Scientist: How does an antibody grip a site that mixes hydrophobic side chains, charged groups and a strand with exposed backbone? The target is a ribosomal protein eL8/eL30/eS12/Gadd45 domain-containing protein.

Target sequence: MLSEEIQSAVKGKNAVIGYKESVKFIKLSSPKLIVVANNIQQEKREEIEQNAKLSKSGFEIFEGTSRELGTFCGVPYPVSVLVVKG

Starting antibody Fv: VH: EVQLVQSGAEVKKPGSSVKVSCKASGGTFSDYAISWVRQAPGQGLEWMGGISQLIGLTNYAQKFQGRVTITADESTSTAYMELSSLRSEDTAVYYCARGLEYGSSTSDGFGSWGQGTLVTVSS VL: NFMLTQPHSVSESPGKTVTISCTRSSGSFGGGPVYWYQQRPGSAPTTVIYRGNKRLSGVPDRFSGSIDSSSNSASLTISGLKTEDEADYYCQSRDFFLGVAVFGGGTKLTVL

Computed backbone of the complex, before any changes:
Amino acid sequence: MLSEEIQSAVKGKNAVIGYKESVKFIKLSSPKLIVVANNIQQEKREEIEQNAKLSKSGFEIFEGTSRELGTFCGVPYPVSVLVVKG
Amino acid sequence: EVQLVQSGAEVKKPGSSVKVSCKASGGTFSDYAISWVRQAPGQGLEWMGGISQLIGLTNYAQKFQGRVTITADESTSTAYMELSSLRSEDTAVYYCARGLEYGSSTSDGFGSWGQGTLVTVSS
Amino acid sequence: NFMLTQPHSVSESPGKTVTISCTRSSGSFGGGPVYWYQQRPGSAPTTVIYRGNKRLSGVPDRFSGSIDSSSNSASLTISGLKTEDEADYYCQSRDFFLGVAVFGGGTKLTVL
Repeated sequence: MLSEEIQSAVKGKNAVIGYKESVKFIKLSSPKLIVVANNIQQEKREEIEQNAKLSKSGFEIFEGTSRELGTFCGVPYPVSVLVVKG
Repeated sequence: EVQLVQSGAEVKKPGSSVKVSCKASGGTFSDYAISWVRQAPGQGLEWMGGISQLIGLTNYAQKFQGRVTITADESTSTAYMELSSLRSEDTAVYYCARGLEYGSSTSDGFGSWGQGTLVTVSS
Repeated sequence: NFMLTQPHSVSESPGKTVTISCTRSSGSFGGGPVYWYQQRPGSAPTTVIYRGNKRLSGVPDRFSGSIDSSSNSASLTISGLKTEDEADYYCQSRDFFLGVAVFGGGTKLTVL
């Protein structure tokens, strides 16, 4: 289950949570999976998608807003981007 | 432009297995998910499952769990779908389809479709 | 786990506009993981709309897609209807958590 993989990574501290931190990790490393909230700005989504191609990373649009993704991850704040390190 | 070319039609007996191939050309094979979708005569489209090599994930529809195996061979740019314990109800055209968007899961939308493979299961 | 419901058939005259609906039984379409496929008799499906409202390259601009959050439905609209548009049309979405694709039952479009 993709959802279980994301939640397991967050619990196991194998995830990067947040836009700035995730973009930095993507540019410096090759993450397994990149997840964006469905309400992310289109320009930001396209940039991340292009970086995913360059790093050969999986890319998913979460079926929920940044608030819902934050809740899904068990954090008290909106999450627009997260990364599963692999 | 990606082209998906499938293996030819097959006639099978009940209880046997079939393995359909799907060769991708003109693109980066492992960067996109490959799914299998079937269509019984006069019926709609039914997703069977798919494989994402980039994520390392294989998913199956619950209806086919235990009977379907989907694999991929990067060296030949070929995906395979094997359906076992065939019944007459498995008579259908089987399509492979490639994910539309880079790196997407096997359940995302499809951009390219194979020509279809007719599998007929009869006594 | 949800279903996508489409009308079984629709018909309209050449030059007119037709709308094909796709209603999701539970959960929201959200940001638009809705896809539309055209299938002519004897042929493989082809993709016409992705992400709810975006046309695939080569698809005429008389094809458009939309999502209505209030009715939890997606629509494919074909204006300036041509006889060559006569086909079966399928909507598709996904269950993100289960990792499965879900197709609507399909709609036969007849151009009178």

Colleague: It has to match both shape and polarity. All structures and binding outcomes here are computed predictions, not measurements. Antibody residues carry HC or LC for heavy or light chain, unprefixed residues are the target's, and numbering is sequential along each chain. Each variant is compared with the parent sequence, the best design so far.

Scientist: Is LC G30A a gain-of-affinity substitution?

Colleague: No, predicted affinity is about the same. Like glycine, alanine at this CDR-L1 position only grazes Asn38. The parent sequence stays.

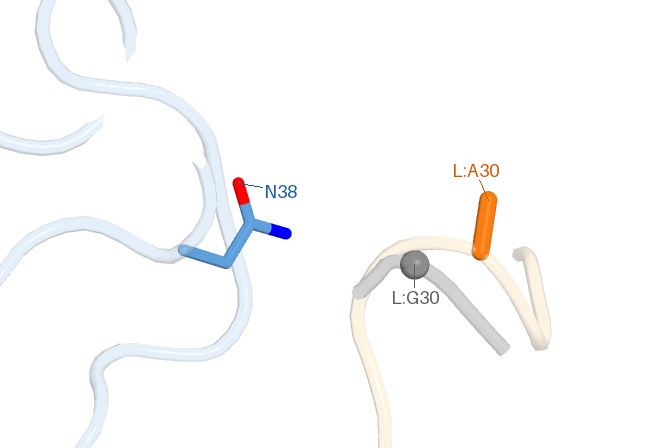
LC G30A near Asn38, with the old side chain gray, the new one orange and target residues blue. Throughout, dashed lines are the polar contacts of just the one model drawn; a bond that most other predictions lack is treated as absent in the text.

Scientist: LC G30R/G99S: good or bad for binding?

Colleague: Good, predicted affinity rises. LC Arg30 reaches Glu68 to form a salt bridge, and LC Ser99 in CDR-L3 hydrogen-bonds to the Leu2 backbone, where glycine had no stable contact. Either could contribute, and both carry forward.

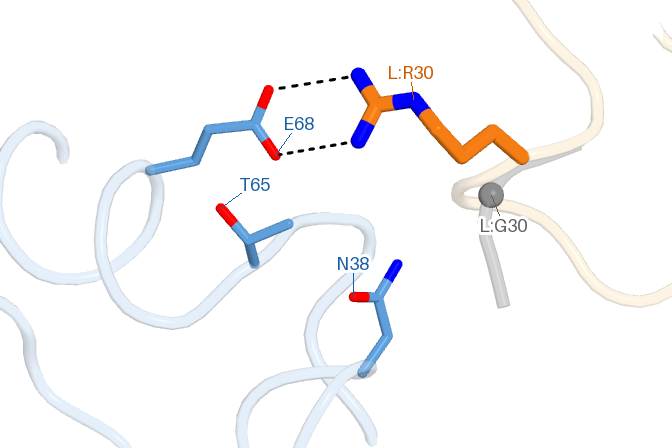
LC G30R with Asn38, Thr65 and Glu68.

Scientist: Is the HC S104K variant predicted to bind more strongly?

Colleague: Yes, it appears to bind far more strongly. Serine at this CDR-H3 position only brushes Phe59 and Glu60, whereas lysine lies against both and hydrogen-bonds to the Phe59 backbone. HC Asp108 also loses its unfavorable approach to Glu60. Lysine's reach, and perhaps its charge, seem to suit this acidic strand, and it joins the parent sequence.

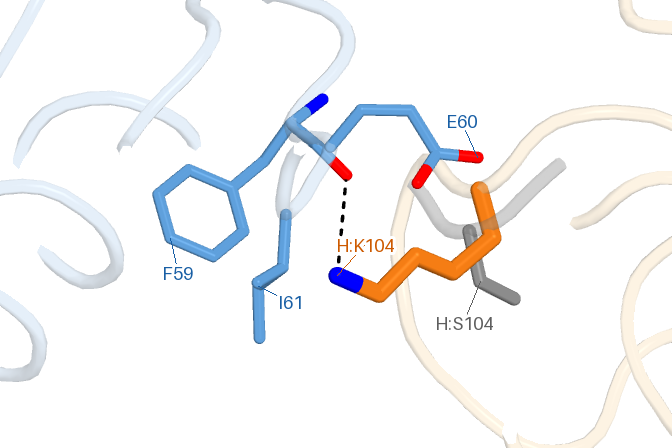
HC S104K with Phe59, Glu60 and Ile61.

Scientist: Does HC I55W with LC P33R/L98P make this a weaker binder?

Colleague: Yes, far weaker in the prediction. In the parent sequence, HC Ile55 in CDR-H2 rests against Leu33, while LC Pro33 and LC Leu98 skim Glu63 and Met1, respectively. The variant has no reliable bound structure, so contacts cannot explain the loss.

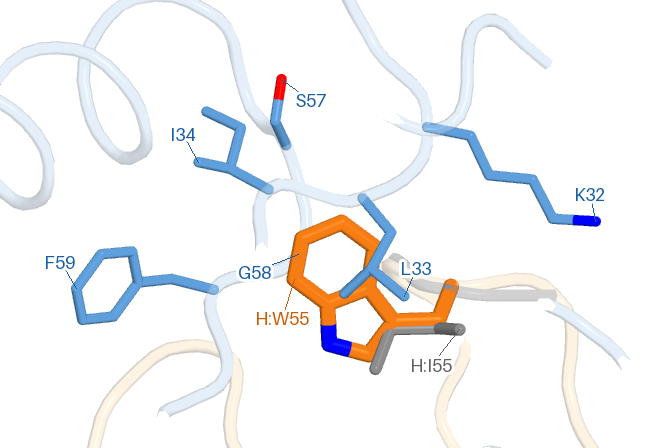
HC I55W laid onto the parent's pose, near Leu33, Gly58 and Phe59.

Scientist: Does HC D31Y/I55G impair binding?

Colleague: Yes, modelled binding is severely impaired. Tyrosine in CDR-H1 gives up the salt bridge from HC Asp31 to Lys56, and glycine leaves no side chain to cover Leu33. HC Leu57 also loses Leu2 and Glu5, and HC Gly103 its backbone bond to Phe59. This variant alone cannot separate the two substitutions.

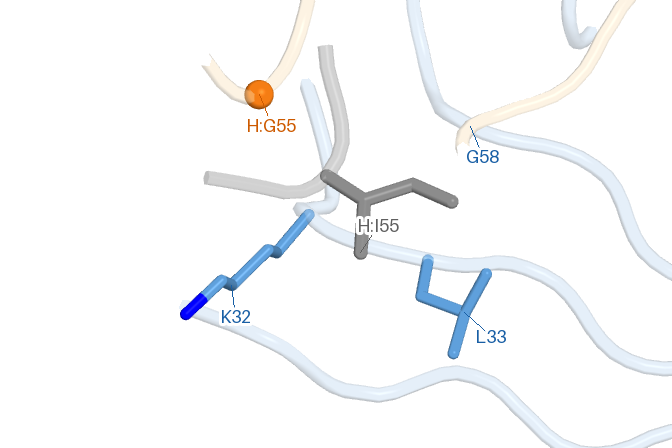
HC I55G with Lys32, Leu33 and Gly58.

Scientist: Does HC F110L with LC S99G bring a gain in affinity?

Colleague: No, computed affinity is essentially unchanged, so neither is kept. Neither residue at HC 110 engages the target steadily, and LC Gly99 loses the bond to Leu2. That bond looks dispensable, hinting that LC Arg30 matters more in the earlier pair.

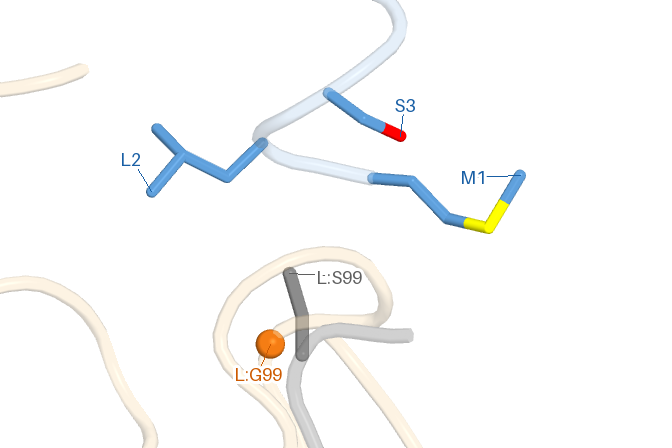
LC S99G with Met1, Leu2 and Ser3.

Scientist: Is LC P33N good or bad for binding?

Colleague: Neither, really. Predicted binding holds steady, and proline stays. Asparagine in CDR-L1 turns a glancing contact with Glu63 into packing and a hydrogen bond, but LC Arg94 loses its salt bridge to that glutamate. The changes may cancel.

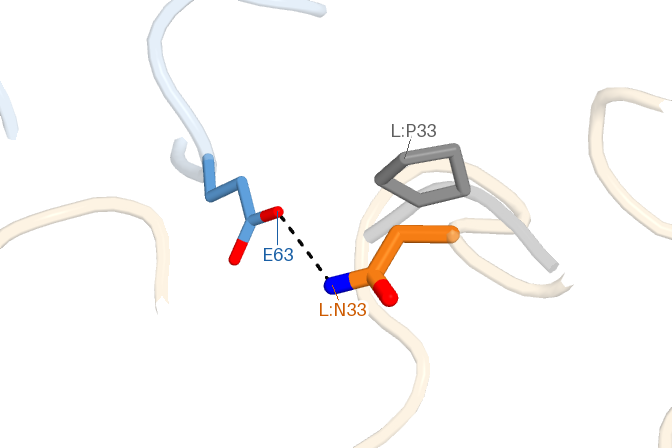
LC P33N with Glu63.

Scientist: Is HC D31E/S105T with LC F97T predicted to bind more strongly?

Colleague: No, it appears to bind more weakly. HC Glu31 preserves the Lys56 salt bridge, and HC Thr105 the hydrogen bonds to Glu60. LC Thr97 keeps a backbone bond to Ser3 but loses the ring's packing against Ser3, Phe62 and Phe72. Uncovering that aromatic patch is the likeliest cause, though it isn't isolated.

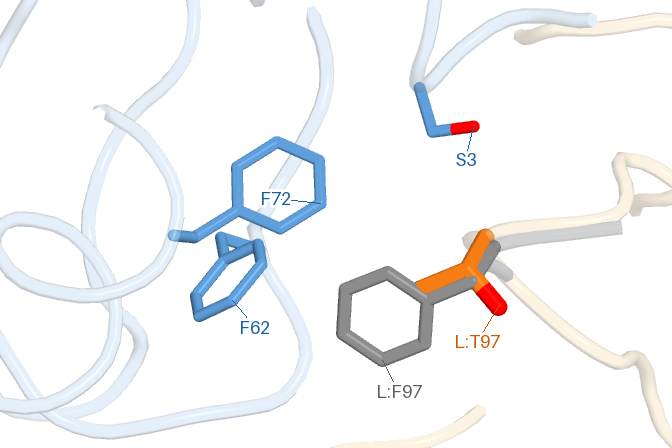
LC F97T with Ser3, Phe62 and Phe72.

Scientist: Does HC D31N weaken the binder?

Colleague: No, expected binding is about the same, and the parent sequence stands. Neutral asparagine loses the salt bridge and hardly meets Lys56. That charge pair seems to add little, perhaps because water competes for both partners.

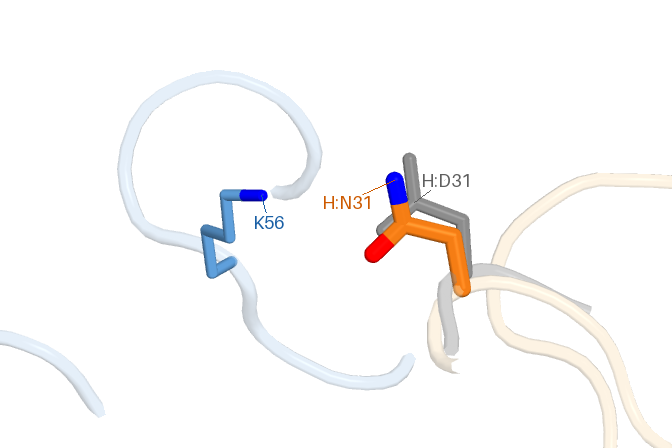
HC D31N with Lys56.

Scientist: Does HC D31Y alone impair binding?

Colleague: No, predicted binding is left intact, with no gain to carry forward. Tyrosine replaces the salt bridge with packing against Lys56. This tolerance points to HC I55G as the main liability in HC D31Y/I55G.

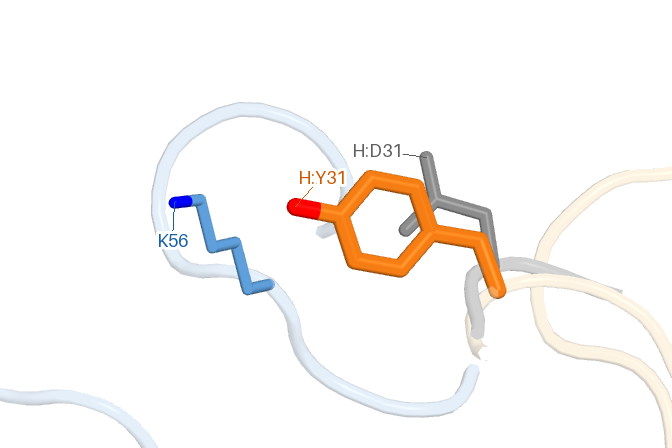
HC D31Y with Lys56.

Scientist: Is HC L57I/K104S with LC R30G a gain-of-affinity combination?

Colleague: No, it sharply reduces predicted affinity. The two reversions remove HC Lys104's hold on Phe59 and Glu60 and LC Arg30's bridge to Glu68. In CDR-H2, HC Ile57 also loses leucine's contacts with Leu2 and Glu5. All three losses may contribute.

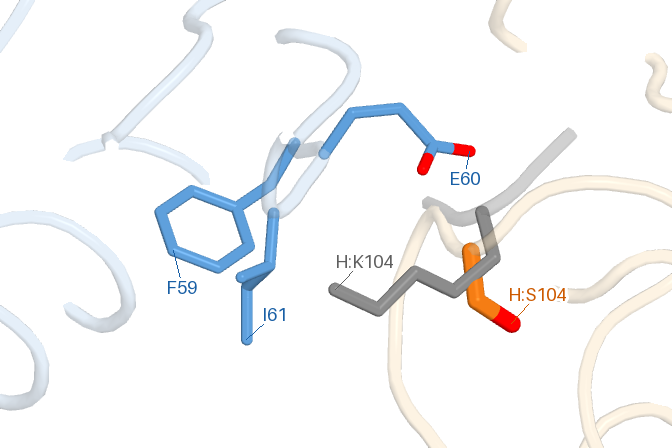
HC K104S with Phe59, Glu60 and Ile61.

Scientist: HC L54Y: good idea or bad?

Colleague: Bad, modelled binding drops steeply. Leucine in CDR-H2 lies against Lys56, whereas tyrosine settles on Gly58. HC Ile55 loses Leu33, HC Tyr102 its packing against Ser57, and HC Lys104 its bond to Phe59. The larger ring probably unseats its neighbors.

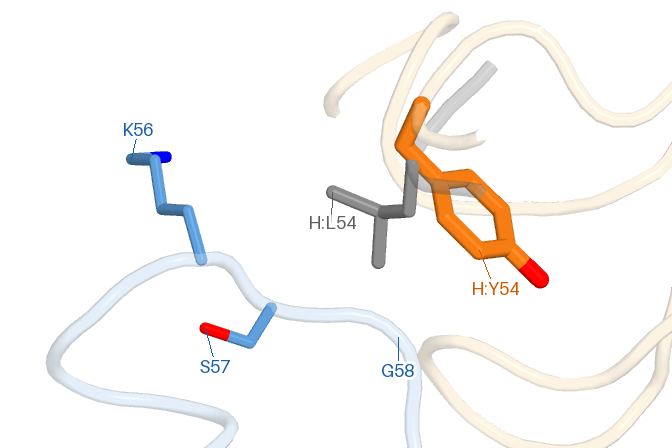
HC L54Y with Lys56, Ser57 and Gly58.

Scientist: Is HC L57I/K104S with LC S99G expected to bind more strongly?

Colleague: No, it is predicted to bind far more weakly. HC Ile57 only skims Leu2 and Glu5, HC Ser104 scarcely reaches Phe59 and Glu60, and LC Gly99 drops the Leu2 bond. Since LC Arg30 remains and LC S99G is tolerated elsewhere, the HC pair is probably responsible.

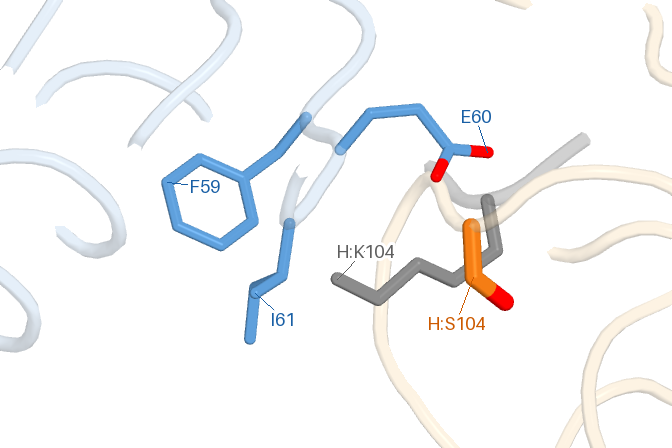
HC K104S beside Phe59, Glu60 and Ile61.

Scientist: Does HC T106S/D108T with LC P33F make a weaker binder?

Colleague: No, a stronger one is predicted, and all three are kept. LC Phe33 covers Ile61 and Glu63, where proline only grazed Glu63. In CDR-H3, HC Thr108 lightly meets Glu60 and removes a negative charge near it, while HC 106 has no stable contact before or after. Added packing and reduced repulsion are both plausible, but no substitution is isolated.

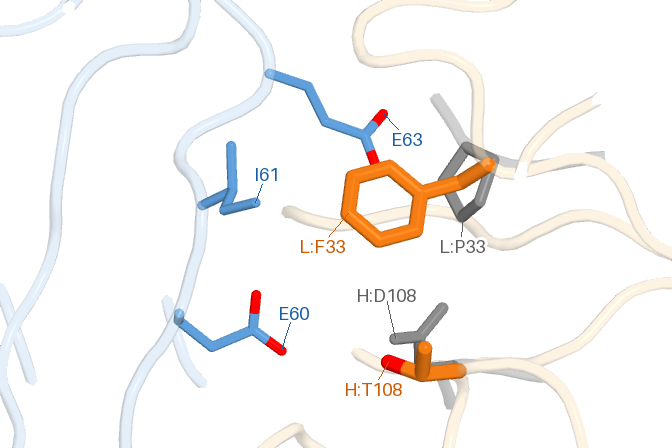
LC P33F and HC D108T with Glu60, Ile61 and Glu63.

Scientist: Does HC D31N/L54F with LC S99E impair binding?

Colleague: Yes, computed binding is impaired. HC Asn31 loses the Lys56 bridge, a change tolerated alone, and LC Glu99 retains the Leu2 backbone bond. HC Phe54 leaves Lys56 and Ser57 for Gly58, while HC Ile55 loses Leu2. The resemblance to HC L54Y makes the ring the main suspect.

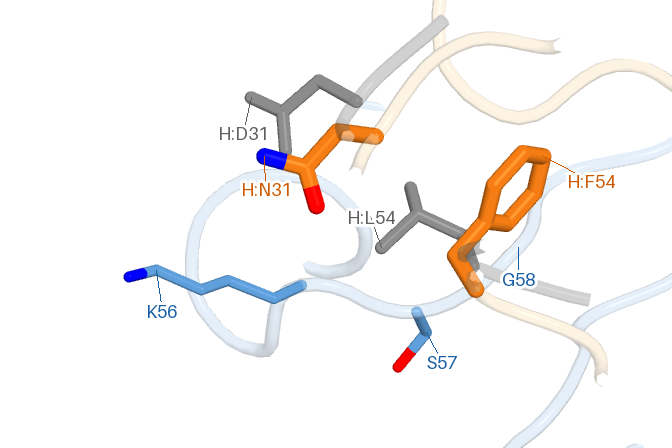
HC L54F/D31N with Lys56, Ser57 and Gly58.

Scientist: Which design is best overall?

Colleague: The one carrying HC S104K/T106S/D108T and LC G30R/P33F/G99S. It is predicted to bind far better than the start, with a confidently modelled interface.

Its sequence: VH: EVQLVQSGAEVKKPGSSVKVSCKASGGTFSDYAISWVRQAPGQGLEWMGGISQLIGLTNYAQKFQGRVTITADESTSTAYMELSSLRSEDTAVYYCARGLEYGKSSSTGFGSWGQGTLVTVSS VL: NFMLTQPHSVSESPGKTVTISCTRSSGSFRGGFVYWYQQRPGSAPTTVIYRGNKRLSGVPDRFSGSIDSSSNSASLTISGLKTEDEADYYCQSRDFFLSVAVFGGGTKLTVL

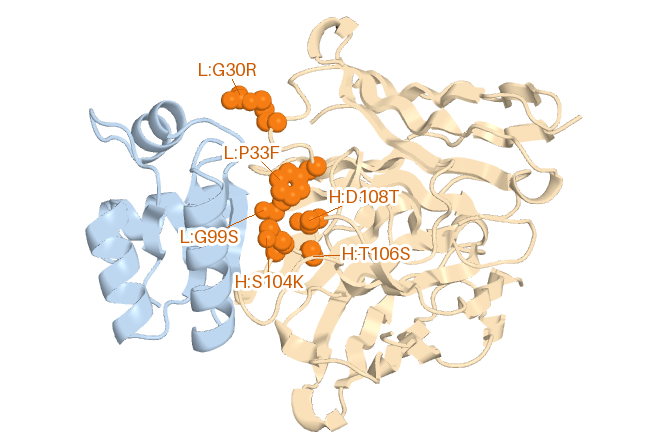
The final complex, with the target pale blue, the binder pale orange and side chains that differ from the start as orange spheres.

Scientist: So what does this target want from a binder?

Colleague: The predictions favor a CDR-H3 that follows the Phe59 to Ile61 strand, with hydrogen bonds from HC Gly103 and HC Ser105 and a long lysine at HC 104, the clearest single gain. Arginines at LC 30 and LC 94 complement Glu68, Glu60 and Glu63. Aromatic rings supply packing: HC Tyr102 around Ala52 and Lys53, and phenylalanines at LC 33, LC 96 and LC 97 around Ile61, Phe62 and Phe72. CDR-H2 fares best with aliphatic HC Leu54, HC Ile55 and HC Leu57, while HC 31 and LC 99 appear tolerant.

The predictions argue against rings at HC 54 and serine at HC 104. Less directly, from combined substitutions, they disfavor glycine at HC 55 and losing the ring at LC 97.